User: How can an antibody grip a site that mixes a polar loop, a helix carrying both charges and an accessible tryptophan? The target is an SRPBCC family protein from Pseudomonadota.

Target sequence: MTEVIASGIIDADPETVWAGLRDFSGPARWVRNIATSEIEGNQAGDQVSAIRRLVFDNGNELRERLIALSDHDRYFRYAVLPTEKLPISDYNGKVQVIPVVEGNRSLVHWCGNFSVSEAEQDEVCAWVRGIYQRDIEDMQAYFARS

Starting antibody Fv: VH: EVQLVESGGGLIQPGGSLRLSCVVSGFTISKYGMSWIRQAPGKGLEWVSVIYVADKIYYADSVKGRFTISRDSSQNTLYLQMNSLRAEDTAVYYCARLDNSDAAWGQGTLVTVSS VL: DIQMTQSPSPLSASVGDRVTITCQASQDIHGYLNWYQQKPGKAPKLLIHDTFMKLAGVPSRFSGSGSGTDFTFTISSLQPEDIATYYCQQVYDPPWTFGGGTKVEIK

Reply: It needs different chemistry in different places. The heavy chain meets the target's Asp57–Asn58 loop through backbone hydrogen bonds and a salt bridge. The light chain covers the target's helix from Glu123 to Glu137, including Trp127, and reaches its Arg32. All the structures and outcomes discussed here are computed, and none is measured.

Numbering runs sequentially along each chain, not by an antibody scheme. Binder residues are marked heavy or light, and the others are the target's. Each mutant is compared with the template, the best design so far, from which it is made.

User: What does heavy Ala54→Pro/light Tyr92→Ser do?

Reply: The modelled interface deteriorates. Light Tyr92 lies against Arg134 and hydrogen-bonds to Glu137 and, through its backbone, Arg32. Serine bonds to Arg134 but gives up those other contacts. Heavy position 54 only grazes Ala35 either way, so the light mutation is the likelier cause, though neither is isolated.

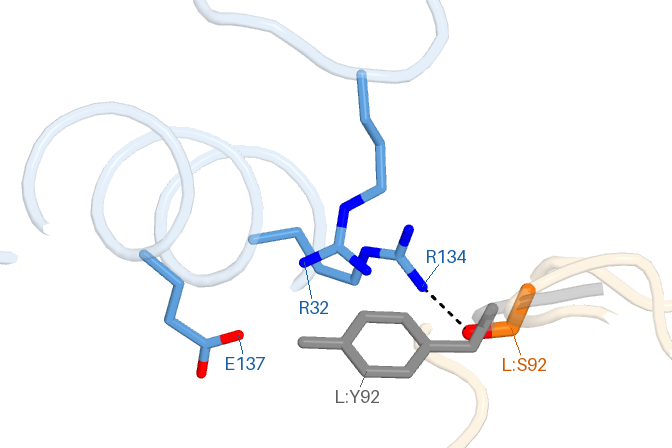
Light Tyr92→Ser beside Arg32, Arg134 and Glu137, with the old side chain gray, the new one orange and target residues blue. Here and below, any dashes link polar atoms that lie close in one sampled model; the description keeps to bonds found in a majority of the models.

User: And heavy Lys31→Gln/heavy Gly33→Tyr?

Reply: This mutant is predicted to bind far more weakly. In the template, heavy Lys31 is peripheral, while heavy Gly33 bonds backbone to backbone with Asn58. The mutant cannot be placed reliably, so crowding of that close approach by tyrosine is only an inference.

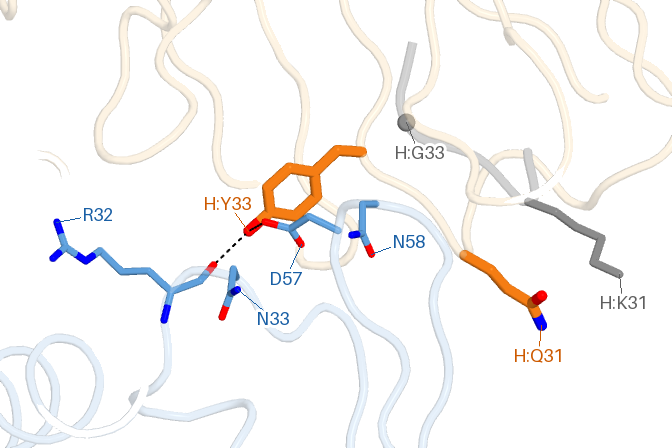
Heavy Lys31→Gln/heavy Gly33→Tyr with target Arg32, Asn33, Asp57 and Asn58.

User: How about heavy Tyr32→Pro/heavy Tyr52→Arg?

Reply: It underperforms badly in silico. Heavy Tyr32 starts out brushing Asn58, and heavy Tyr52 rests on Asp57, but no dependable pose emerges for their replacements. Proline may distort its loop, or arginine may fit poorly despite the nearby acid.

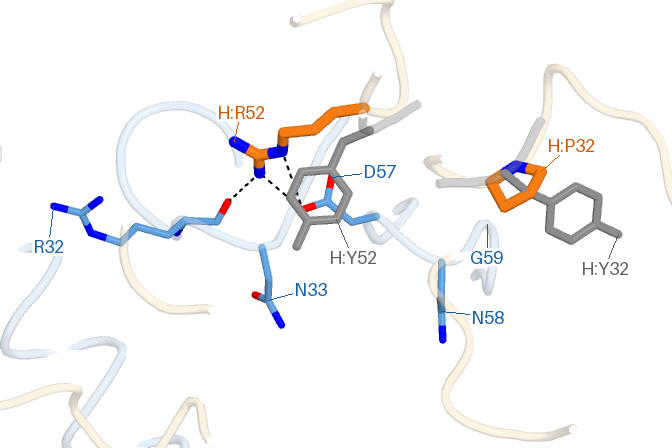
Heavy Tyr32→Pro/heavy Tyr52→Arg near target Asp57, Asn58 and Gly59.

User: What happens with heavy Tyr52→Val?

Reply: Predicted binding is essentially unchanged, and the template stays. Valine still rests on Asp57, and heavy Val53 picks up contact with Ala35. The aromatic ring appears dispensable here.

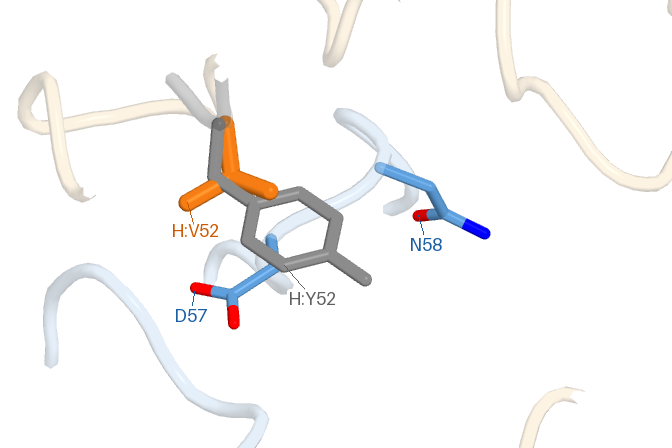
Heavy Tyr52→Val beside target Asp57 and Asn58.

User: And heavy Val53→Ile/light Tyr32→Ile?

Reply: The pair is predicted to bind more weakly. Heavy Ile53 touches Ala35 and Asp57 but lacks valine's backbone bond to Asp57. Light Ile32 hardly reaches Arg134, which the tyrosine lies against, and light Tyr92 loses its backbone bond to that arginine. Either mutation could be responsible.

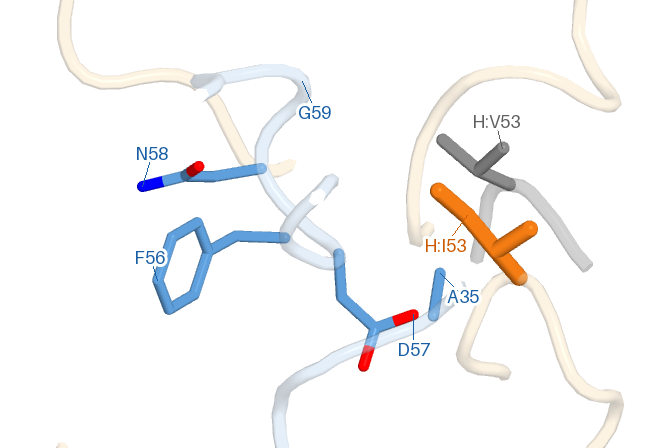
Heavy Val53→Ile among target Ala35, Phe56, Asp57 and Asn58.

User: What of heavy Gly33→Leu/light Asp93→Gly?

Reply: In silico, it underperforms by a wide margin. Its pose is too uncertain to read, but two template contacts are at risk: the heavy Gly33 backbone bond to Asn58, which leucine could crowd, and the light Asp93 salt bridge to Arg32, which glycine cannot make.

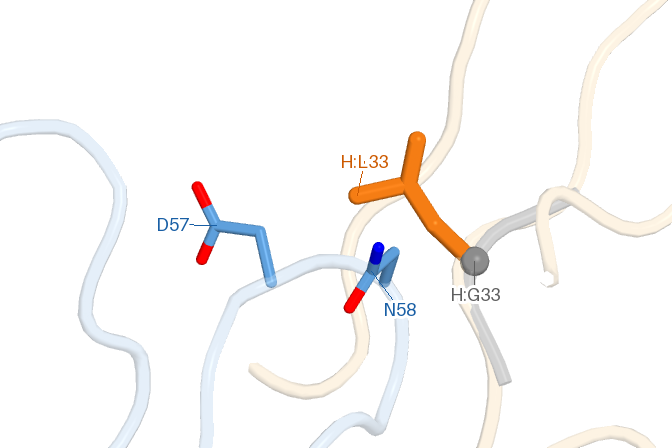
Heavy Gly33→Leu laid onto the template's pose, beside target Asp57 and Asn58.

User: How does light Asp50→Tyr fare?

Reply: The modelled interface deteriorates sharply. Aspartate touches Trp127 and hydrogen-bonds to it. Tyrosine also touches it, with a bond to its backbone, while heavy Val53 loses its packing against Asp57. These modest changes do not explain so large a drop, though a small acidic group may suit this spot better than a bulky ring.

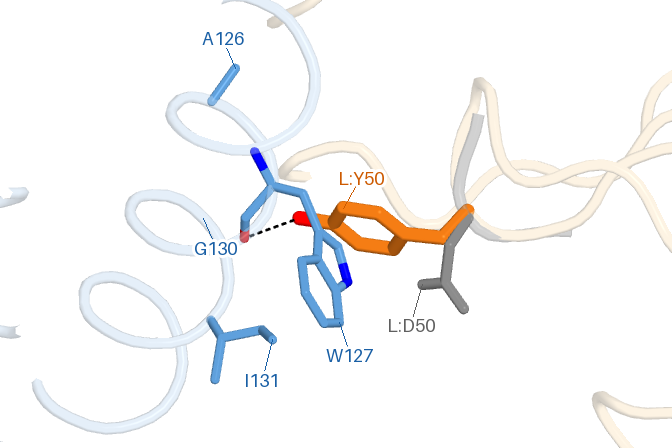
Light Asp50→Tyr with target Ala126, Trp127, Gly130 and Ile131.

User: And heavy Leu98→Asn/light Tyr92→Lys?

Reply: This mutant is predicted to bind more tightly and becomes the template. Light Lys92 replaces tyrosine's hydrogen bond to Glu137 with a salt bridge and keeps the backbone bond to Arg134, although it sits near the positive Arg32. Light His30 also gains contact with Arg134. Heavy position 98 only skims Asn58 before and after, so the charge pair is a plausible explanation, but both mutations carry forward together.

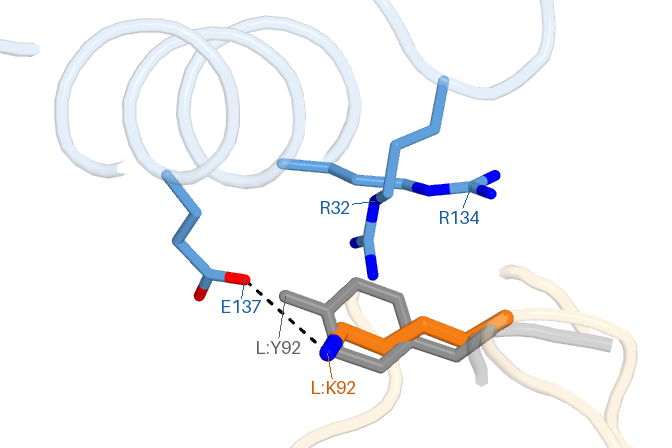
Light Tyr92→Lys beside target Arg32, Arg134 and Glu137.

User: What does heavy Tyr32→Arg/heavy Gly33→Ser do?

Reply: It underperforms the template in silico. Heavy Arg32 trades faint contact with Asn58 and Gly59 for a hydrogen bond to Asn60, but approaches Lys85, another positive charge. Heavy Ser33 loses glycine's backbone bond to Asn58. Repulsion, the missing bond or both may outweigh the gain.

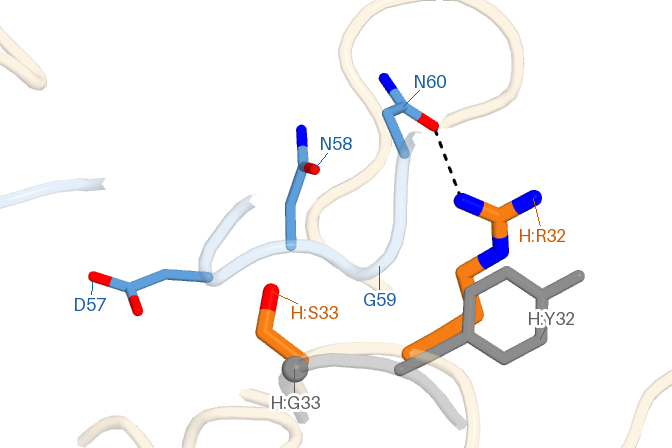
Heavy Tyr32→Arg/heavy Gly33→Ser along target Asp57, Asn58, Gly59 and Asn60.

User: And heavy Val53→Leu?

Reply: It is predicted to bind much more weakly. Leucine reaches Ala35 as well as Asp57, and heavy Lys56 gains a bond to the Ile34 backbone. However, the backbone bonds from heavy position 53 to Asp57 and from heavy Gly33 to Asn58 disappear. In this template, the longer side chain seems to disturb the pairing of the loops.

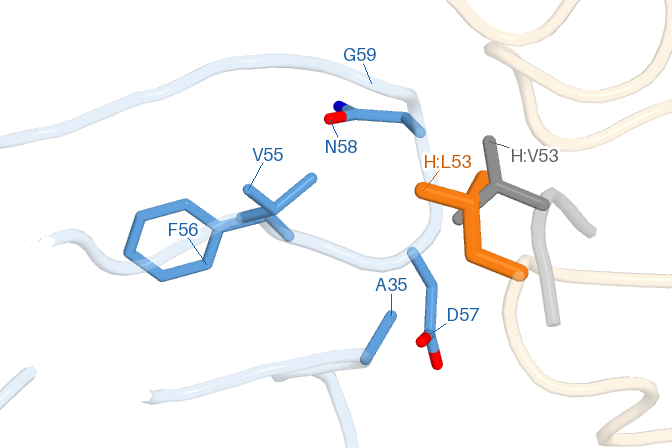
Heavy Val53→Leu among target Ala35, Val55, Asp57 and Asn58.

User: How about light His30→Tyr?

Reply: The modelled interface improves, making this the template. Like histidine, tyrosine lies along Gly130, Gln133 and Arg134 and hydrogen-bonds to Glu137. It gives up a bond to Gln133 but extends its packing to Glu137, and the light Val91 backbone gains a bond to Arg134. The larger ring probably makes better use of the helix surface left open by Gly130.

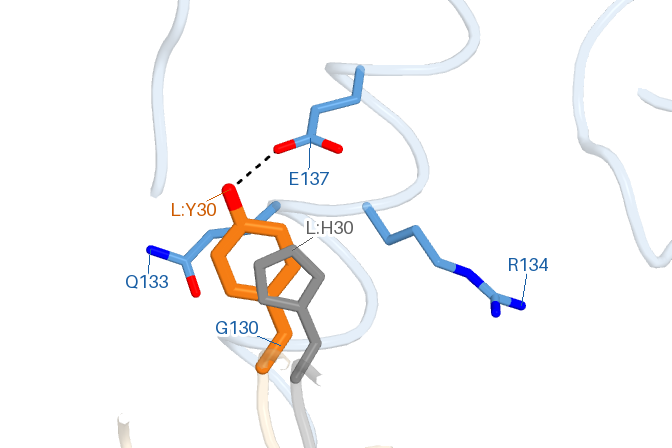
Light His30→Tyr with target Gly130, Gln133, Arg134 and Glu137.

User: What happens with light Lys92→Gln?

Reply: The mutant underperforms severely in silico. Glutamine touches and hydrogen-bonds to Arg134, but the salt bridge to Glu137 is gone, as are the backbone bonds to Arg32 and Arg134. Light Tyr30 stops packing against Glu137, and light Val91 loses its bond. This single mutation suggests that lysine's charge helps organize the whole patch.

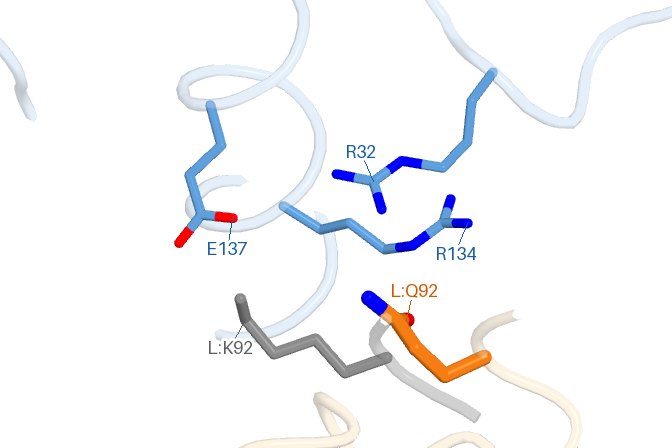
Light Lys92→Gln beside target Arg32, Arg134 and Glu137.

User: And heavy Val53→Ile/light Tyr30→Lys?

Reply: Here the modelled interface deteriorates greatly. The antibody shifts, and heavy Ile53 meets Val55 instead of Ala35 and Asp57. Light Lys30 only brushes the helix that tyrosine covers, while light Val91 and light Lys92 lose their backbone bonds to the target. A flexible lysine may be a poor substitute for a flat ring, but either mutation could drive the shift.

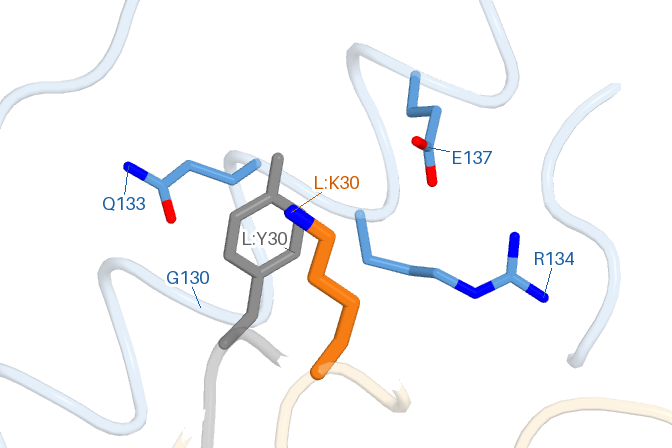
Light Tyr30→Lys with target Gly130, Gln133, Arg134 and Glu137.

User: What of heavy Tyr32→Asp/light Asp93→Asn?

Reply: This pair is predicted to bind more weakly. Heavy Tyr32 rests on Asn58 and Gly59 in the current template, whereas aspartate finds no consistent partner. Light Asn93 removes an acid from near Glu137 but forfeits the salt bridge to Arg32 and merely grazes Arg134. Both losses may contribute.

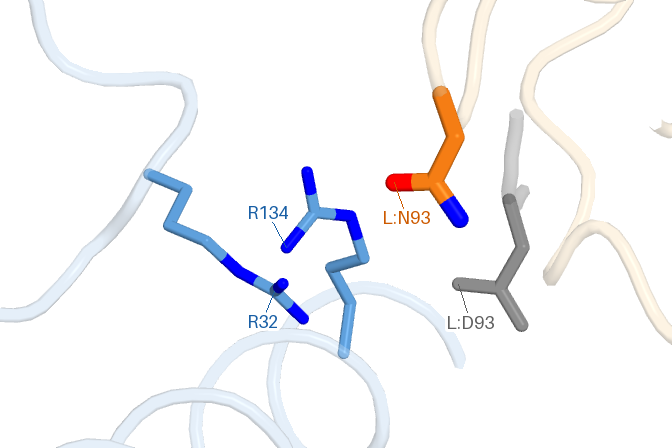
Light Asp93→Asn near target Arg32 and Arg134.

User: How does heavy Tyr52→Phe/heavy Val53→Leu fare?

Reply: It outperforms the template in silico and replaces it. Heavy Phe52 stays against Asp57, and heavy Leu53 keeps valine's contact with Ala35 and Asp57 while losing the backbone bond. The contacts do not explain the gain. Since leucine alone does much worse in an earlier template, its effect seems to depend on context, perhaps the removal of the neighboring hydroxyl or the presence of light Tyr30.

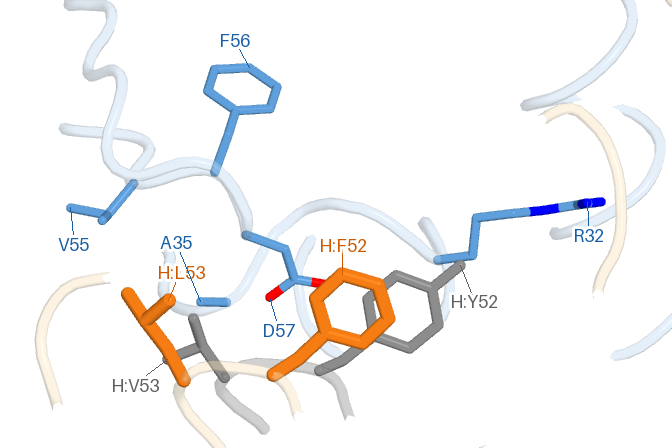
Heavy Tyr52→Phe/heavy Val53→Leu with target Arg32, Ala35, Val55 and Asp57.

User: And heavy Asn98→Ser/light Phe52→Lys?

Reply: The mutant is predicted to bind far more weakly. Light Phe52 covers Glu123, Val124 and Trp127, whereas lysine touches only Glu123. Heavy position 98 remains marginal. Elsewhere, a backbone bond to Asp57 passes from heavy Gly33 to heavy Leu53, and light Tyr32 takes over Gly130 from light Tyr30. Uncovering the hydrophobic patch is the likeliest cost, though it is not isolated.

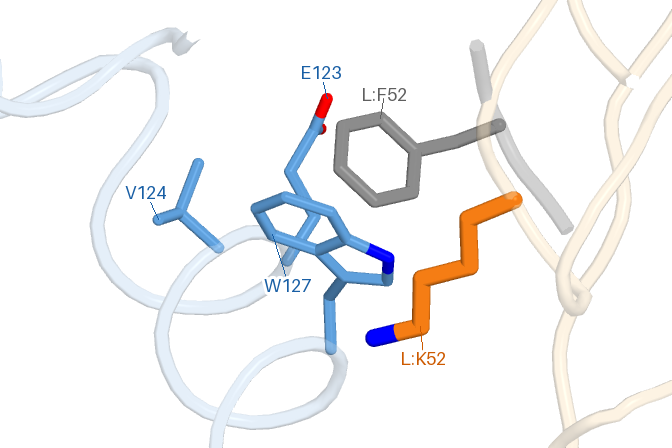
Light Phe52→Lys beside target Glu123, Val124 and Trp127.

User: What does heavy Asn100→Ile do?

Reply: The modelled interface deteriorates. Asparagine makes only glancing contact with Asn58, and isoleucine with Asn58 and Asn60, which explains little. A hydrophobic side chain may be ill suited to this polar edge.

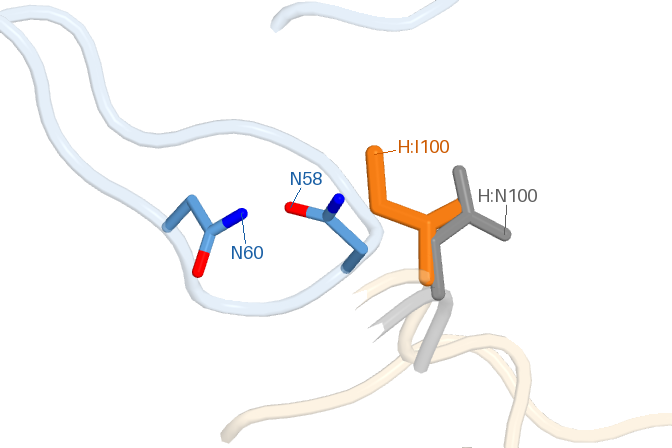
Heavy Asn100→Ile near target Asn58 and Asn60.

User: Which design is best overall, and what does this target want?

Reply: The best carries heavy Tyr52→Phe/heavy Val53→Leu/heavy Leu98→Asn/light His30→Tyr/light Tyr92→Lys. It is predicted to bind far more tightly than the starting antibody, with a confidently modelled interface.

Its sequence: VH: EVQLVESGGGLIQPGGSLRLSCVVSGFTISKYGMSWIRQAPGKGLEWVSVIFLADKIYYADSVKGRFTISRDSSQNTLYLQMNSLRAEDTAVYYCARNDNSDAAWGQGTLVTVSS VL: DIQMTQSPSPLSASVGDRVTITCQASQDIYGYLNWYQQKPGKAPKLLIHDTFMKLAGVPSRFSGSGSGTDFTFTISSLQPEDIATYYCQQVKDPPWTFGGGTKVEIK

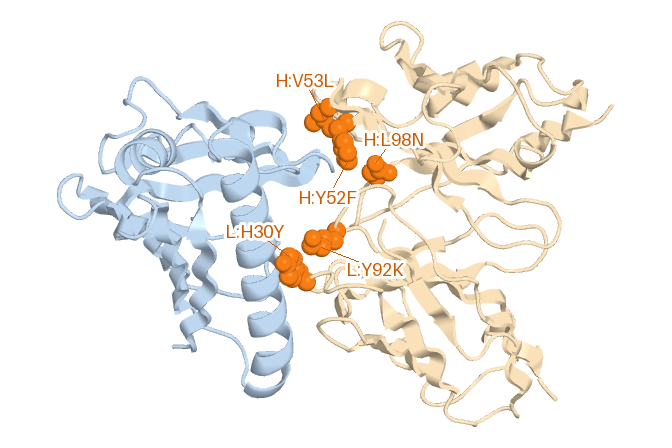
The whole final complex, with the target pale blue, the binder pale orange and side chains that differ from the start as orange spheres.

Along the helix, the predictions favor aromatic cover: light Tyr30 over Gly130 to Glu137, light Tyr32 against Arg134, and light Phe52 over Val124 and Trp127, joined at the tryptophan by light Met53 and the small, acidic light Asp50. The favored design also pairs charges: light Lys92 with Glu137, light Asp93 with Arg32, and heavy Lys56, which is never varied, with Asp57.

At the Asp57 loop, the predictions favor heavy Gly33 for a close backbone approach, heavy Tyr32 against Asn58, and the hydrophobic heavy Phe52 and heavy Leu53 taken together. They argue against tyrosine at light 50, neutral glutamine at light 92, isoleucine at heavy 100, and enlarging heavy 53 without regard to its surroundings. On the less direct evidence of paired mutations, they also disfavor adding a side chain at heavy 33 or replacing the rings at light 30 and light 52 with lysine.